The target was a DUF2218 domain-containing protein from Demequina, possibly a single domain of it.

Target sequence: MTSTLTGRAATDRAARYAKQLCSHLGRKLDTAFDADTGIGTIVRGGSVATLTCTGTALEIAVTAPTQDDLLALMAVTQNHLERFGEKNELVCVWDDATFLDEYEALRAEMNARRAADRAARDAEQPTEG

Starting minibinder sequence: MDEILEELEEAIRESKREGRSPSLIRILEQLYFNAKDLEEAGSPNFPYFARHVRTILKAIKAA

Here is the predicted structure of the unmutated complex.
């Protein structure tokens, strides 16, 4: 079983998105981004995503100890990137479609949970805010 | 024997010596400890992770 998967999101703003991604996910995960090299990392337990910026794309490589961990980090990364780049129609494409059905189901569940959490938060008592 | 851990240790020392950004040093340290964990666990993921780390080290030197 290969546990390394590569992909990319076509953009001329790769460093900006990579910095935003690392900053946002750094609230719960161990992340870092180096602006001079355009390299970033996202560490989630035994899983690591590496980010490399080019003039035309944000390149992503993900490694993980299990398939479930691999798909989870792929989904977290892609979901946030596409959310951040929605106005510019940013799309993350992975080089291996072996897990496509499982992967897309996981992404849909994560997106639905996020939407449900937001809706629940908006509908709750204003005691928080 | 894969030499990636030695390559990462050298890259960390060089980056500290050159006064490179704290973020770069943190990235290299993260890569080192993750590679070390994979090697110690005997993970089949180790050689693929090491290969990706080498592309990162090349990009750092080219920058």

All structures and binding outcomes described here were estimated by computation, and none was measured.

The first variant combined L24→E and N34→D in the binder's second helix with F49→M and I60→R in its third. The predicted effect was strongly negative. In the starting design, L24 lay against target D34, N34 against target V48, F49 against target V48 and T63, and I60 against target I39. The variant could not be placed reliably, so its contacts were unknown. Bringing one new charge near an aspartate and two near nonpolar side chains may have been costly. The starting design remained the current lead.

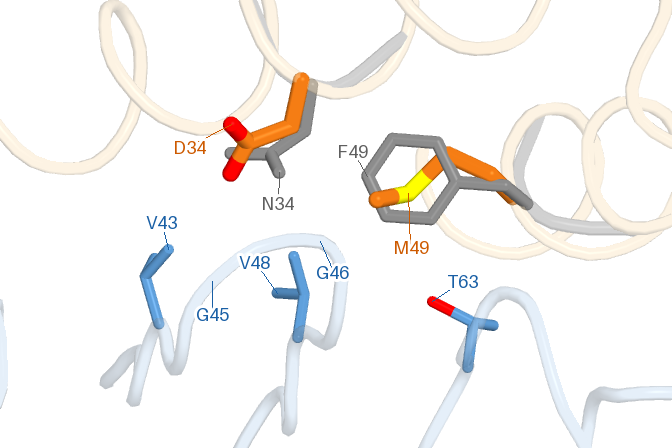
F49→M and N34→D laid onto the starting pose near target V43, V48 and T63, with old side chains gray, new ones orange and target residues blue. Dashes in these pictures mark polar contacts in a single prediction; the text follows the consensus of the predictions, so the two can differ.

A59→R, in the third helix, was predicted to be beneficial. The alanine had only grazed target I39, whereas the arginine lay across target I39 and T52 and donated a hydrogen bond to the backbone of target C53. Its long stem and polar tip probably suited a site offering both nonpolar surface and an available carbonyl. This variant became the current lead.

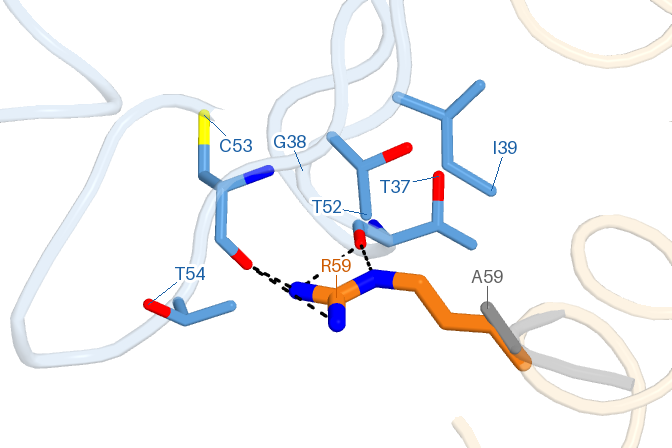
A59→R beside target I39, T52 and C53.

At the same position, R59→K was disfavored by the calculation. Lysine preserved the charge and the contact with target T52, but lost those with target I39 and C53. Binder I60 also left target I39, among other shifts. Positive charge alone thus seemed insufficient, and the arginine was retained.

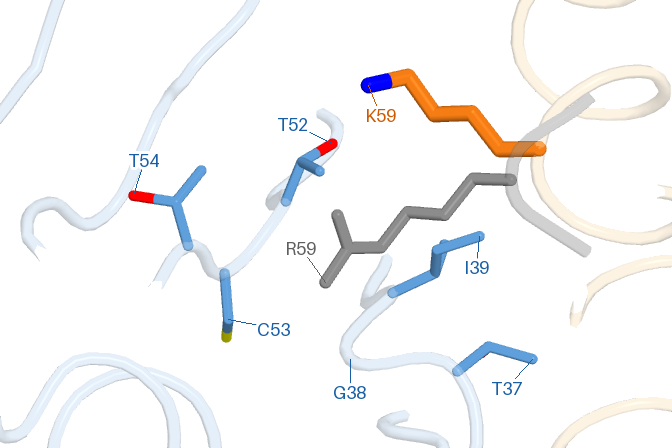
R59→K beside target I39, T52 and C53.

N45→Y, early in the third helix, was predicted to be neutral. The asparagine had touched target S3 and formed hydrogen bonds to the backbone of target T2 and A64. Tyrosine rested instead against target T63, A64 and P65. Ring contact apparently made up for the polar interactions without surpassing them, and the current lead stood.

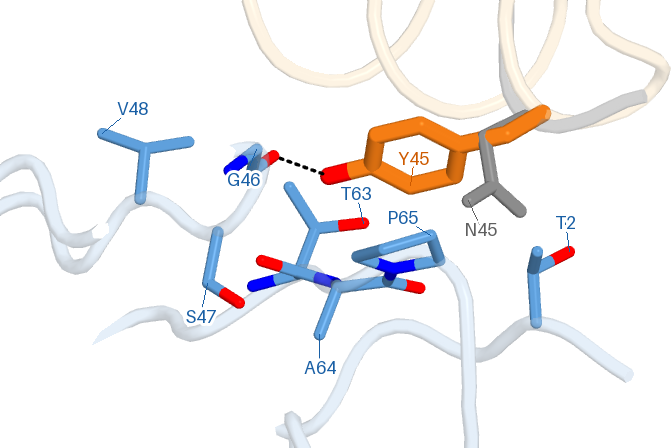
N45→Y near target T2, T63, A64 and P65, with the old binder laid onto the new pose.

The next variant joined R20→H, in a loop, to S23→N and R26→M in the second helix. It was far inferior by the score and was set aside. Binder position 20 made little contact in either form, and N23 kept the serine's hydrogen bond to the backbone of target F33. M26 still touched target A32 but lacked the arginine's salt bridge to target D30 and its hydrogen bond to the backbone of target T31. Those losses offered the likeliest explanation, although the substitution was not isolated.

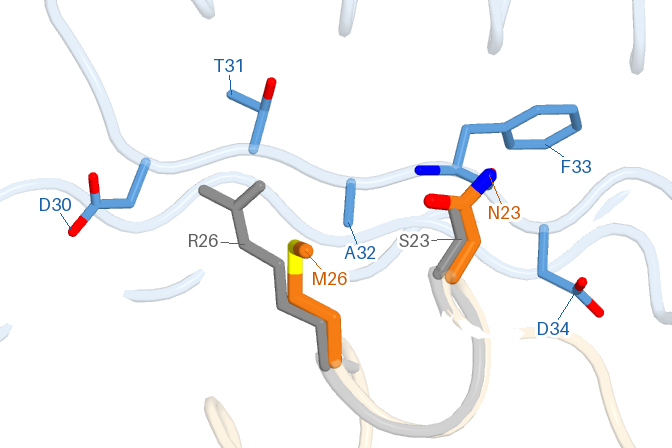
S23→N and R26→M along target residues D30 to D34.

Four substitutions in the third helix, F49→R, H52→F, I56→F and R59→W, together left the prediction about level. F52 lacked the histidine's hydrogen bond to target T50 but spread over more surface, including target T4, V48 and T63. F56 reached beyond target I39 to T41, T50 and T52, and R49 gained a hydrogen bond to the backbone of target G46. W59, however, retained only target T52 of the arginine's partners. Gains and losses may have cancelled, and none of the four was kept.

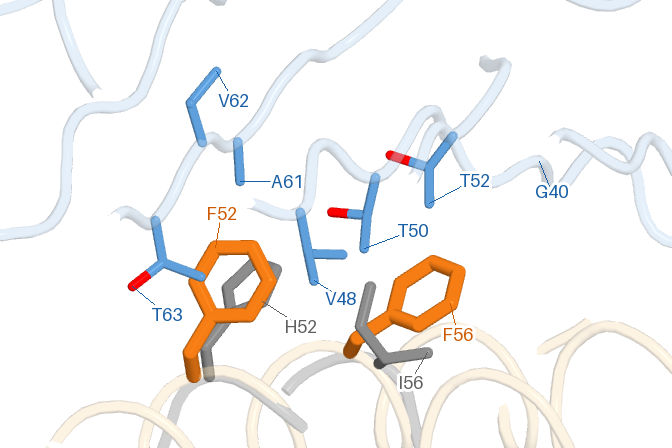
H52→F and I56→F near target V48, T50, T52 and A61, with the old binder laid onto the new pose.

For H52→I alone, the predicted effect was positive. Like the histidine, the isoleucine touched target T50 and A61, but it could not form the hydrogen bond to T50. A branched hydrocarbon plausibly matched the methyl groups of these strand residues while avoiding the cost of stripping water from a polar ring. I52 entered the current lead.

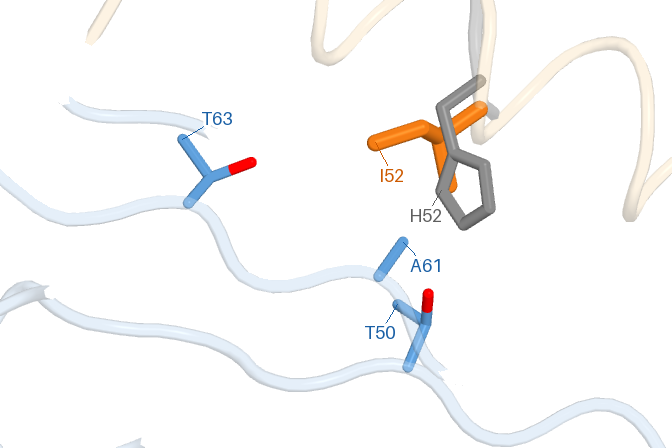
H52→I beside target T50, A61 and T63.

S23→D, I27→Q and Q30→D in the second helix, with F49→L in the third, were strongly disfavored by the calculation and were dropped. No dependable arrangement of the complex emerged. In the current lead, I27 sat among target A32, F33, D34, I39 and T41, while Q30 formed hydrogen bonds to target D30 and T41. The variant made position 27 polar and put carboxylates where the binder had faced target D34 and D30. Lost nonpolar contact and charge repulsion were both plausible causes.

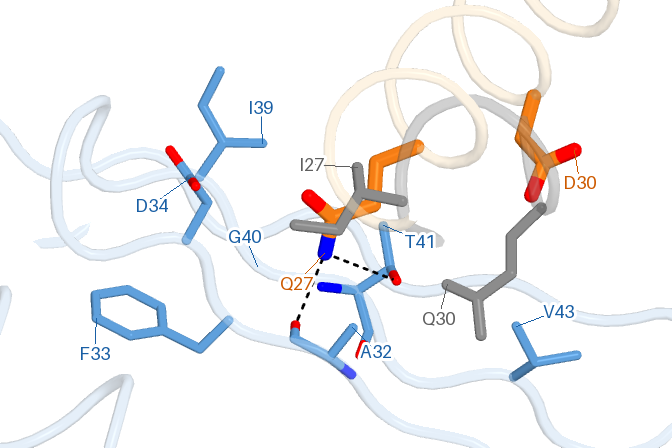
I27→Q and Q30→D with target A32, F33, I39, T41 and V43.

A variant carrying L24→V and Q30→I in the second helix, N45→A in the third and A63→S at the C terminus was predicted to be neutral. V24 still met target D34. I30 touched target T41 and V43 without the glutamine's hydrogen bonds, A45 met target T2 in place of T63 and A64, and S63 only brushed target T37. The contacts did not show why these losses were tolerated. The current lead was unchanged.

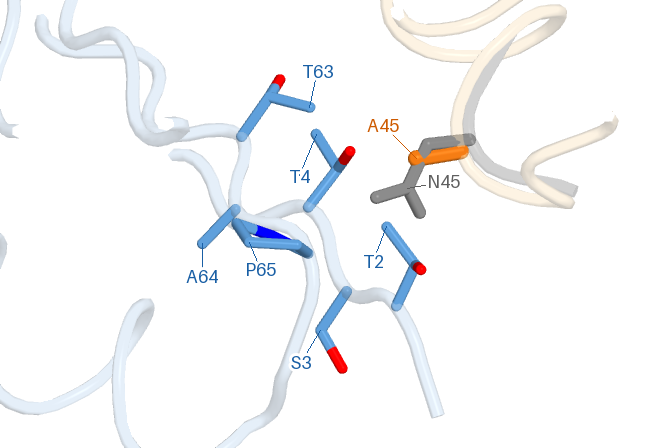
N45→A near target T2, S3, T63 and A64.

S21→H, in the loop before the second helix, came with F49→Y and I60→N in the third. The combination was predicted to be highly deleterious and went no further. H21 lost the serine's hydrogen bond to target D34, Y49 met target T63 instead of V48, and N60 gave up the isoleucine's nonpolar contact with target I39. Binder N45 also lost its hold on target T63 and A64. The penalty may have been shared among several sites.

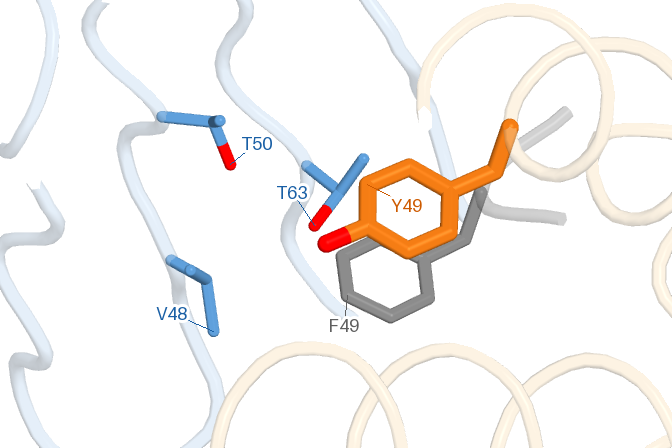
F49→Y near target V48, T50 and T63.

With L24→E and I27→V in the second helix and N45→Y and I52→V in the third, the predicted effect was sharply negative, and the current lead stood. The position of the variant on the target was too uncertain to assign contacts. The valines shortened side chains that had reached target A32 and I39 from position 27, and target T50 and A61 from position 52. Glutamate again replaced a leucine beside target D34. Repulsion there would fit both variants containing L24→E, but neither isolated it.

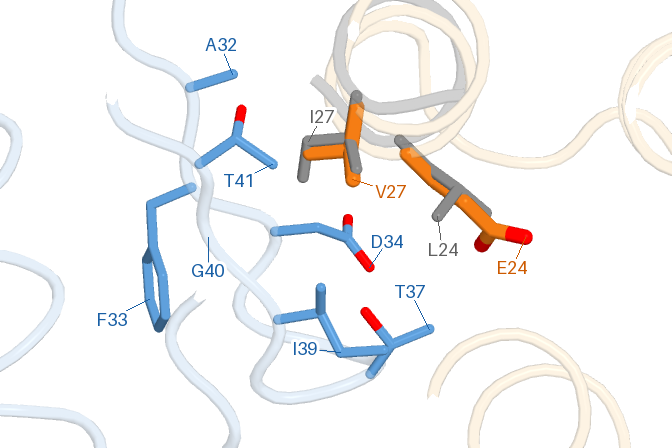
I27→V and L24→E with target A32, D34, T37 and I39.

F49→L, made by itself in the third helix, was inferior by the score and was not adopted. The phenylalanine had rested on target V48, while the leucine merely skimmed target T63. Binder I27 also lost contact with target D34, and binder N45 with target T63. In this setting, the smaller side chain probably left the surface around target V48 less well covered.

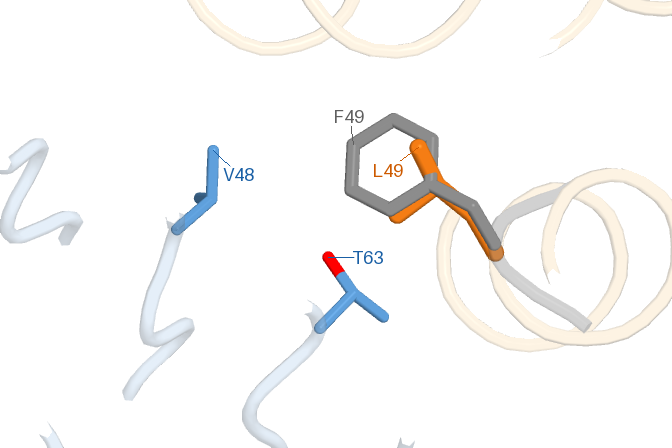
F49→L near target V48 and T63.

In the second helix, I27→L was strongly disfavored by the calculation. Leucine kept the contacts with target A32 and I39 but lost those with target F33, D34 and T41. Because the two side chains have nearly the same volume and hydrophobicity, the result pointed to shape: isoleucine, which branches closer to the backbone, apparently fitted these strands better. I27 was retained.

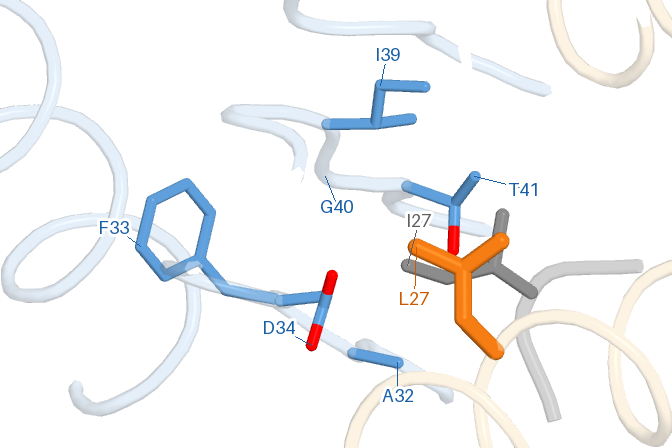
I27→L among target A32, F33, D34, I39 and T41.

Binder F33→K and D37→Y in the second helix, combined with N45→A and Y48→D in the third, were favored by the calculation. Y37 reached target G46, where the aspartate had made no lasting contact, and a glycine leaves backbone exposed for a ring to lie against. D48 kept the tyrosine's contact with target T4 and added a hydrogen bond to target S3. A45 gave up the hydrogen bond to the backbone of target A64, and binder position 33 had no consistent partner before or after. No single substitution could be credited, and all four passed into the current lead.

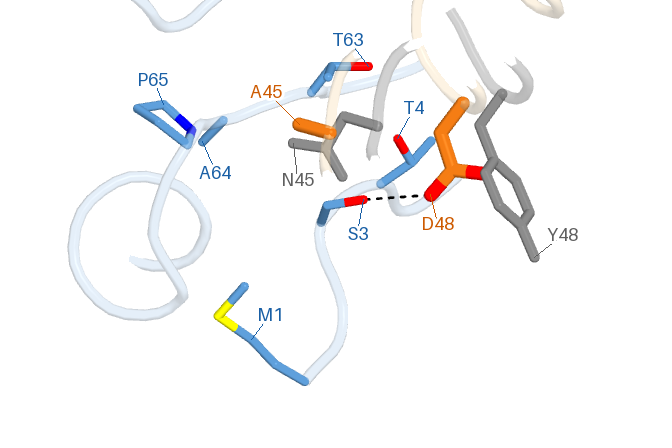
N45→A and Y48→D near target S3, T4, A64 and P65.

Q30→I, now alone in the second helix, was predicted to be highly deleterious. Isoleucine stayed close to target D30 and V43 but could not replace the glutamine's hydrogen bonds to target D30 and T41. Covering a carboxylate without offering it a partner may have been costly. The same substitution had been tolerated in an earlier combination, so its cost apparently depended on the surrounding sequence or had been offset there. The glutamine stayed.

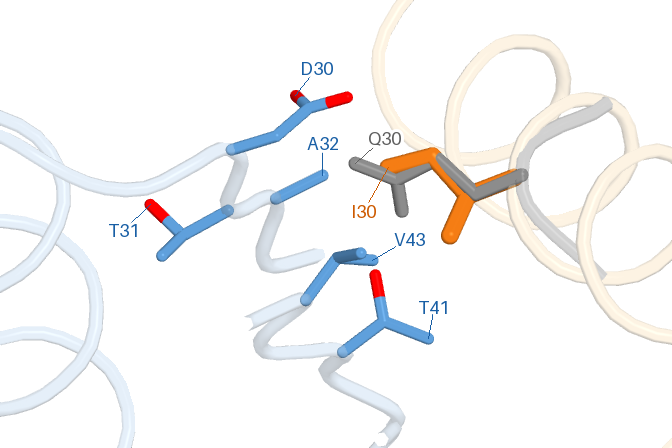
Q30→I beside target D30, T41 and V43.

Another variant combined L31→Y in the second helix, S43→L in the following loop and F49→L in the third helix. It was superior by the score and became the current lead. Where L31 had made only glancing contacts, Y31 lay against target T41 and formed a hydrogen bond to target T50, a natural pairing of a hydroxyl-bearing ring with threonines. L43 settled on target P65, which the serine had scarcely reached, and binder I52 and I56 both regained target T50. L49 again made little contact. Since F49→L alone had been disfavored, the gain probably came from one or both of its companions.

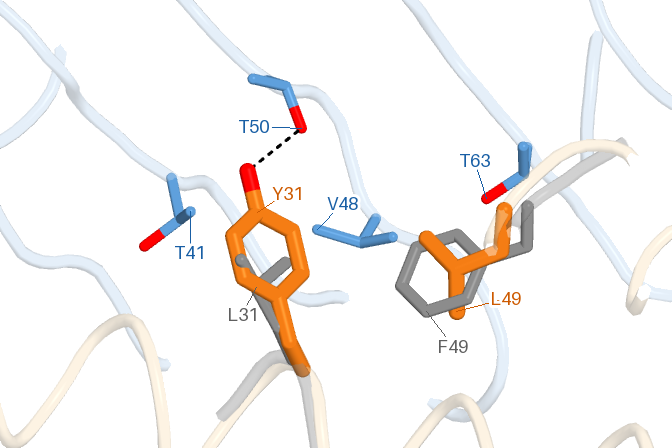
L31→Y and F49→L near target T41, V48, T50 and T63.

The loop substitution L43→F had no clear predicted effect. Both side chains rested against target P65, and binder L49 gained a contact with target T63. The proline seemed to accept an aliphatic or an aromatic partner about equally, and leucine was kept.

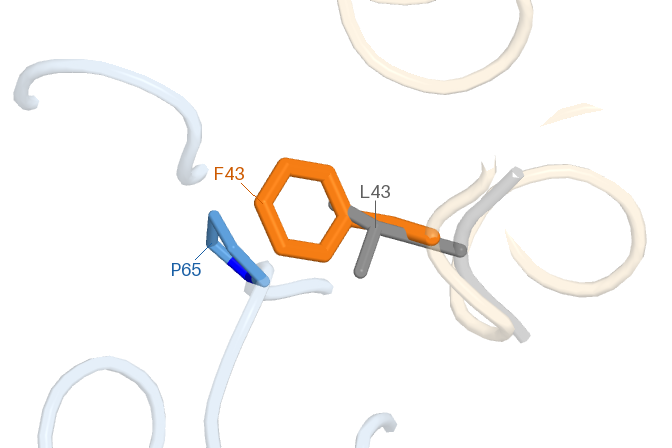
L43→F beside target P65.

I27→V and Y37→W in the second helix, P44→Y in the loop and L49→Y in the third helix had a negative predicted effect. W37 extended from target G46 to S47, V48 and P65, the backbone of Y44 formed a hydrogen bond to target S3, and Y49 covered target V48, T50 and T63. V27 gained target F33 and G40 but lost T41. Meanwhile, target D30 lost both its salt bridge with binder R26 and its hydrogen bond with binder Q30. The added aromatic contact apparently did not repay these losses, and the variant was discarded.

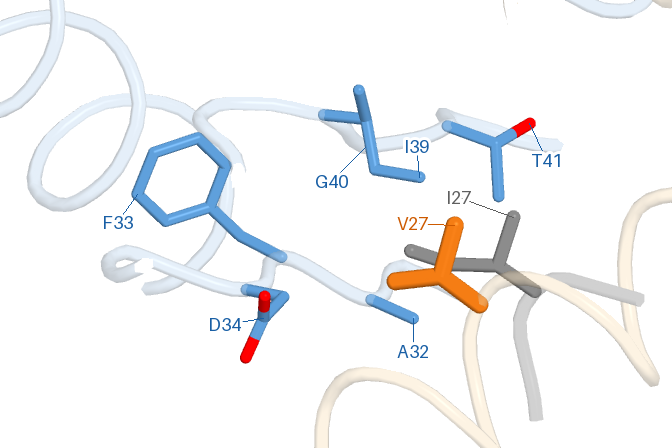
I27→V among target A32, F33, I39, G40 and T41.

The best design overall therefore carried L31→Y, F33→K, D37→Y, S43→L, N45→A, Y48→D, F49→L, H52→I and A59→R. It was far superior to the starting design by the score, and its interface was predicted with confidence.

Final minibinder sequence: MDEILEELEEAIRESKREGRSPSLIRILEQYYKNAKYLEEAGLPAFPDLARIVRTILKRIKAA

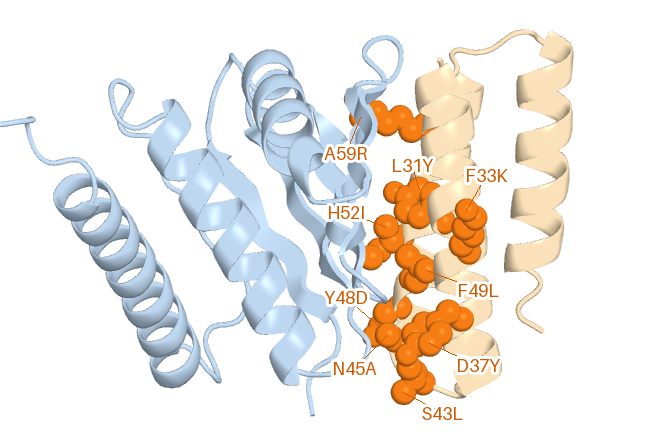
The whole final complex, with the target pale blue, the binder pale orange and the side chains that differ from the start as orange spheres.

The predictions favored two helices laid across the target's strands, with well-fitted nonpolar side chains flanked by specific polar partners. On the binder's second helix, they favored isoleucine at 27 against target A32, I39 and T41, with R26 and Q30 engaging target D30. On the third, the clearest preferences were for isoleucine over histidine at 52, facing target T50 and A61, and for arginine at 59, reaching the backbone of target C53. Binder S21, S23 and L24 remained around target D34, and nonpolar I56 and I60 covered target I39. Tyrosines at 31 and 37, a hydrophobic residue at 43 and aspartate at 48 extended the interface, although their predicted benefit appeared only in combinations.

The calculations argued against leucine at 27 and lysine at 59, conservative as those substitutions looked, and, depending on context, against isoleucine at 30 and leucine at 49. Combined variants also cautioned against acidic side chains facing target D30 or D34, polar residues at 60, and extra aromatic contact gained at the expense of the interactions with target D30.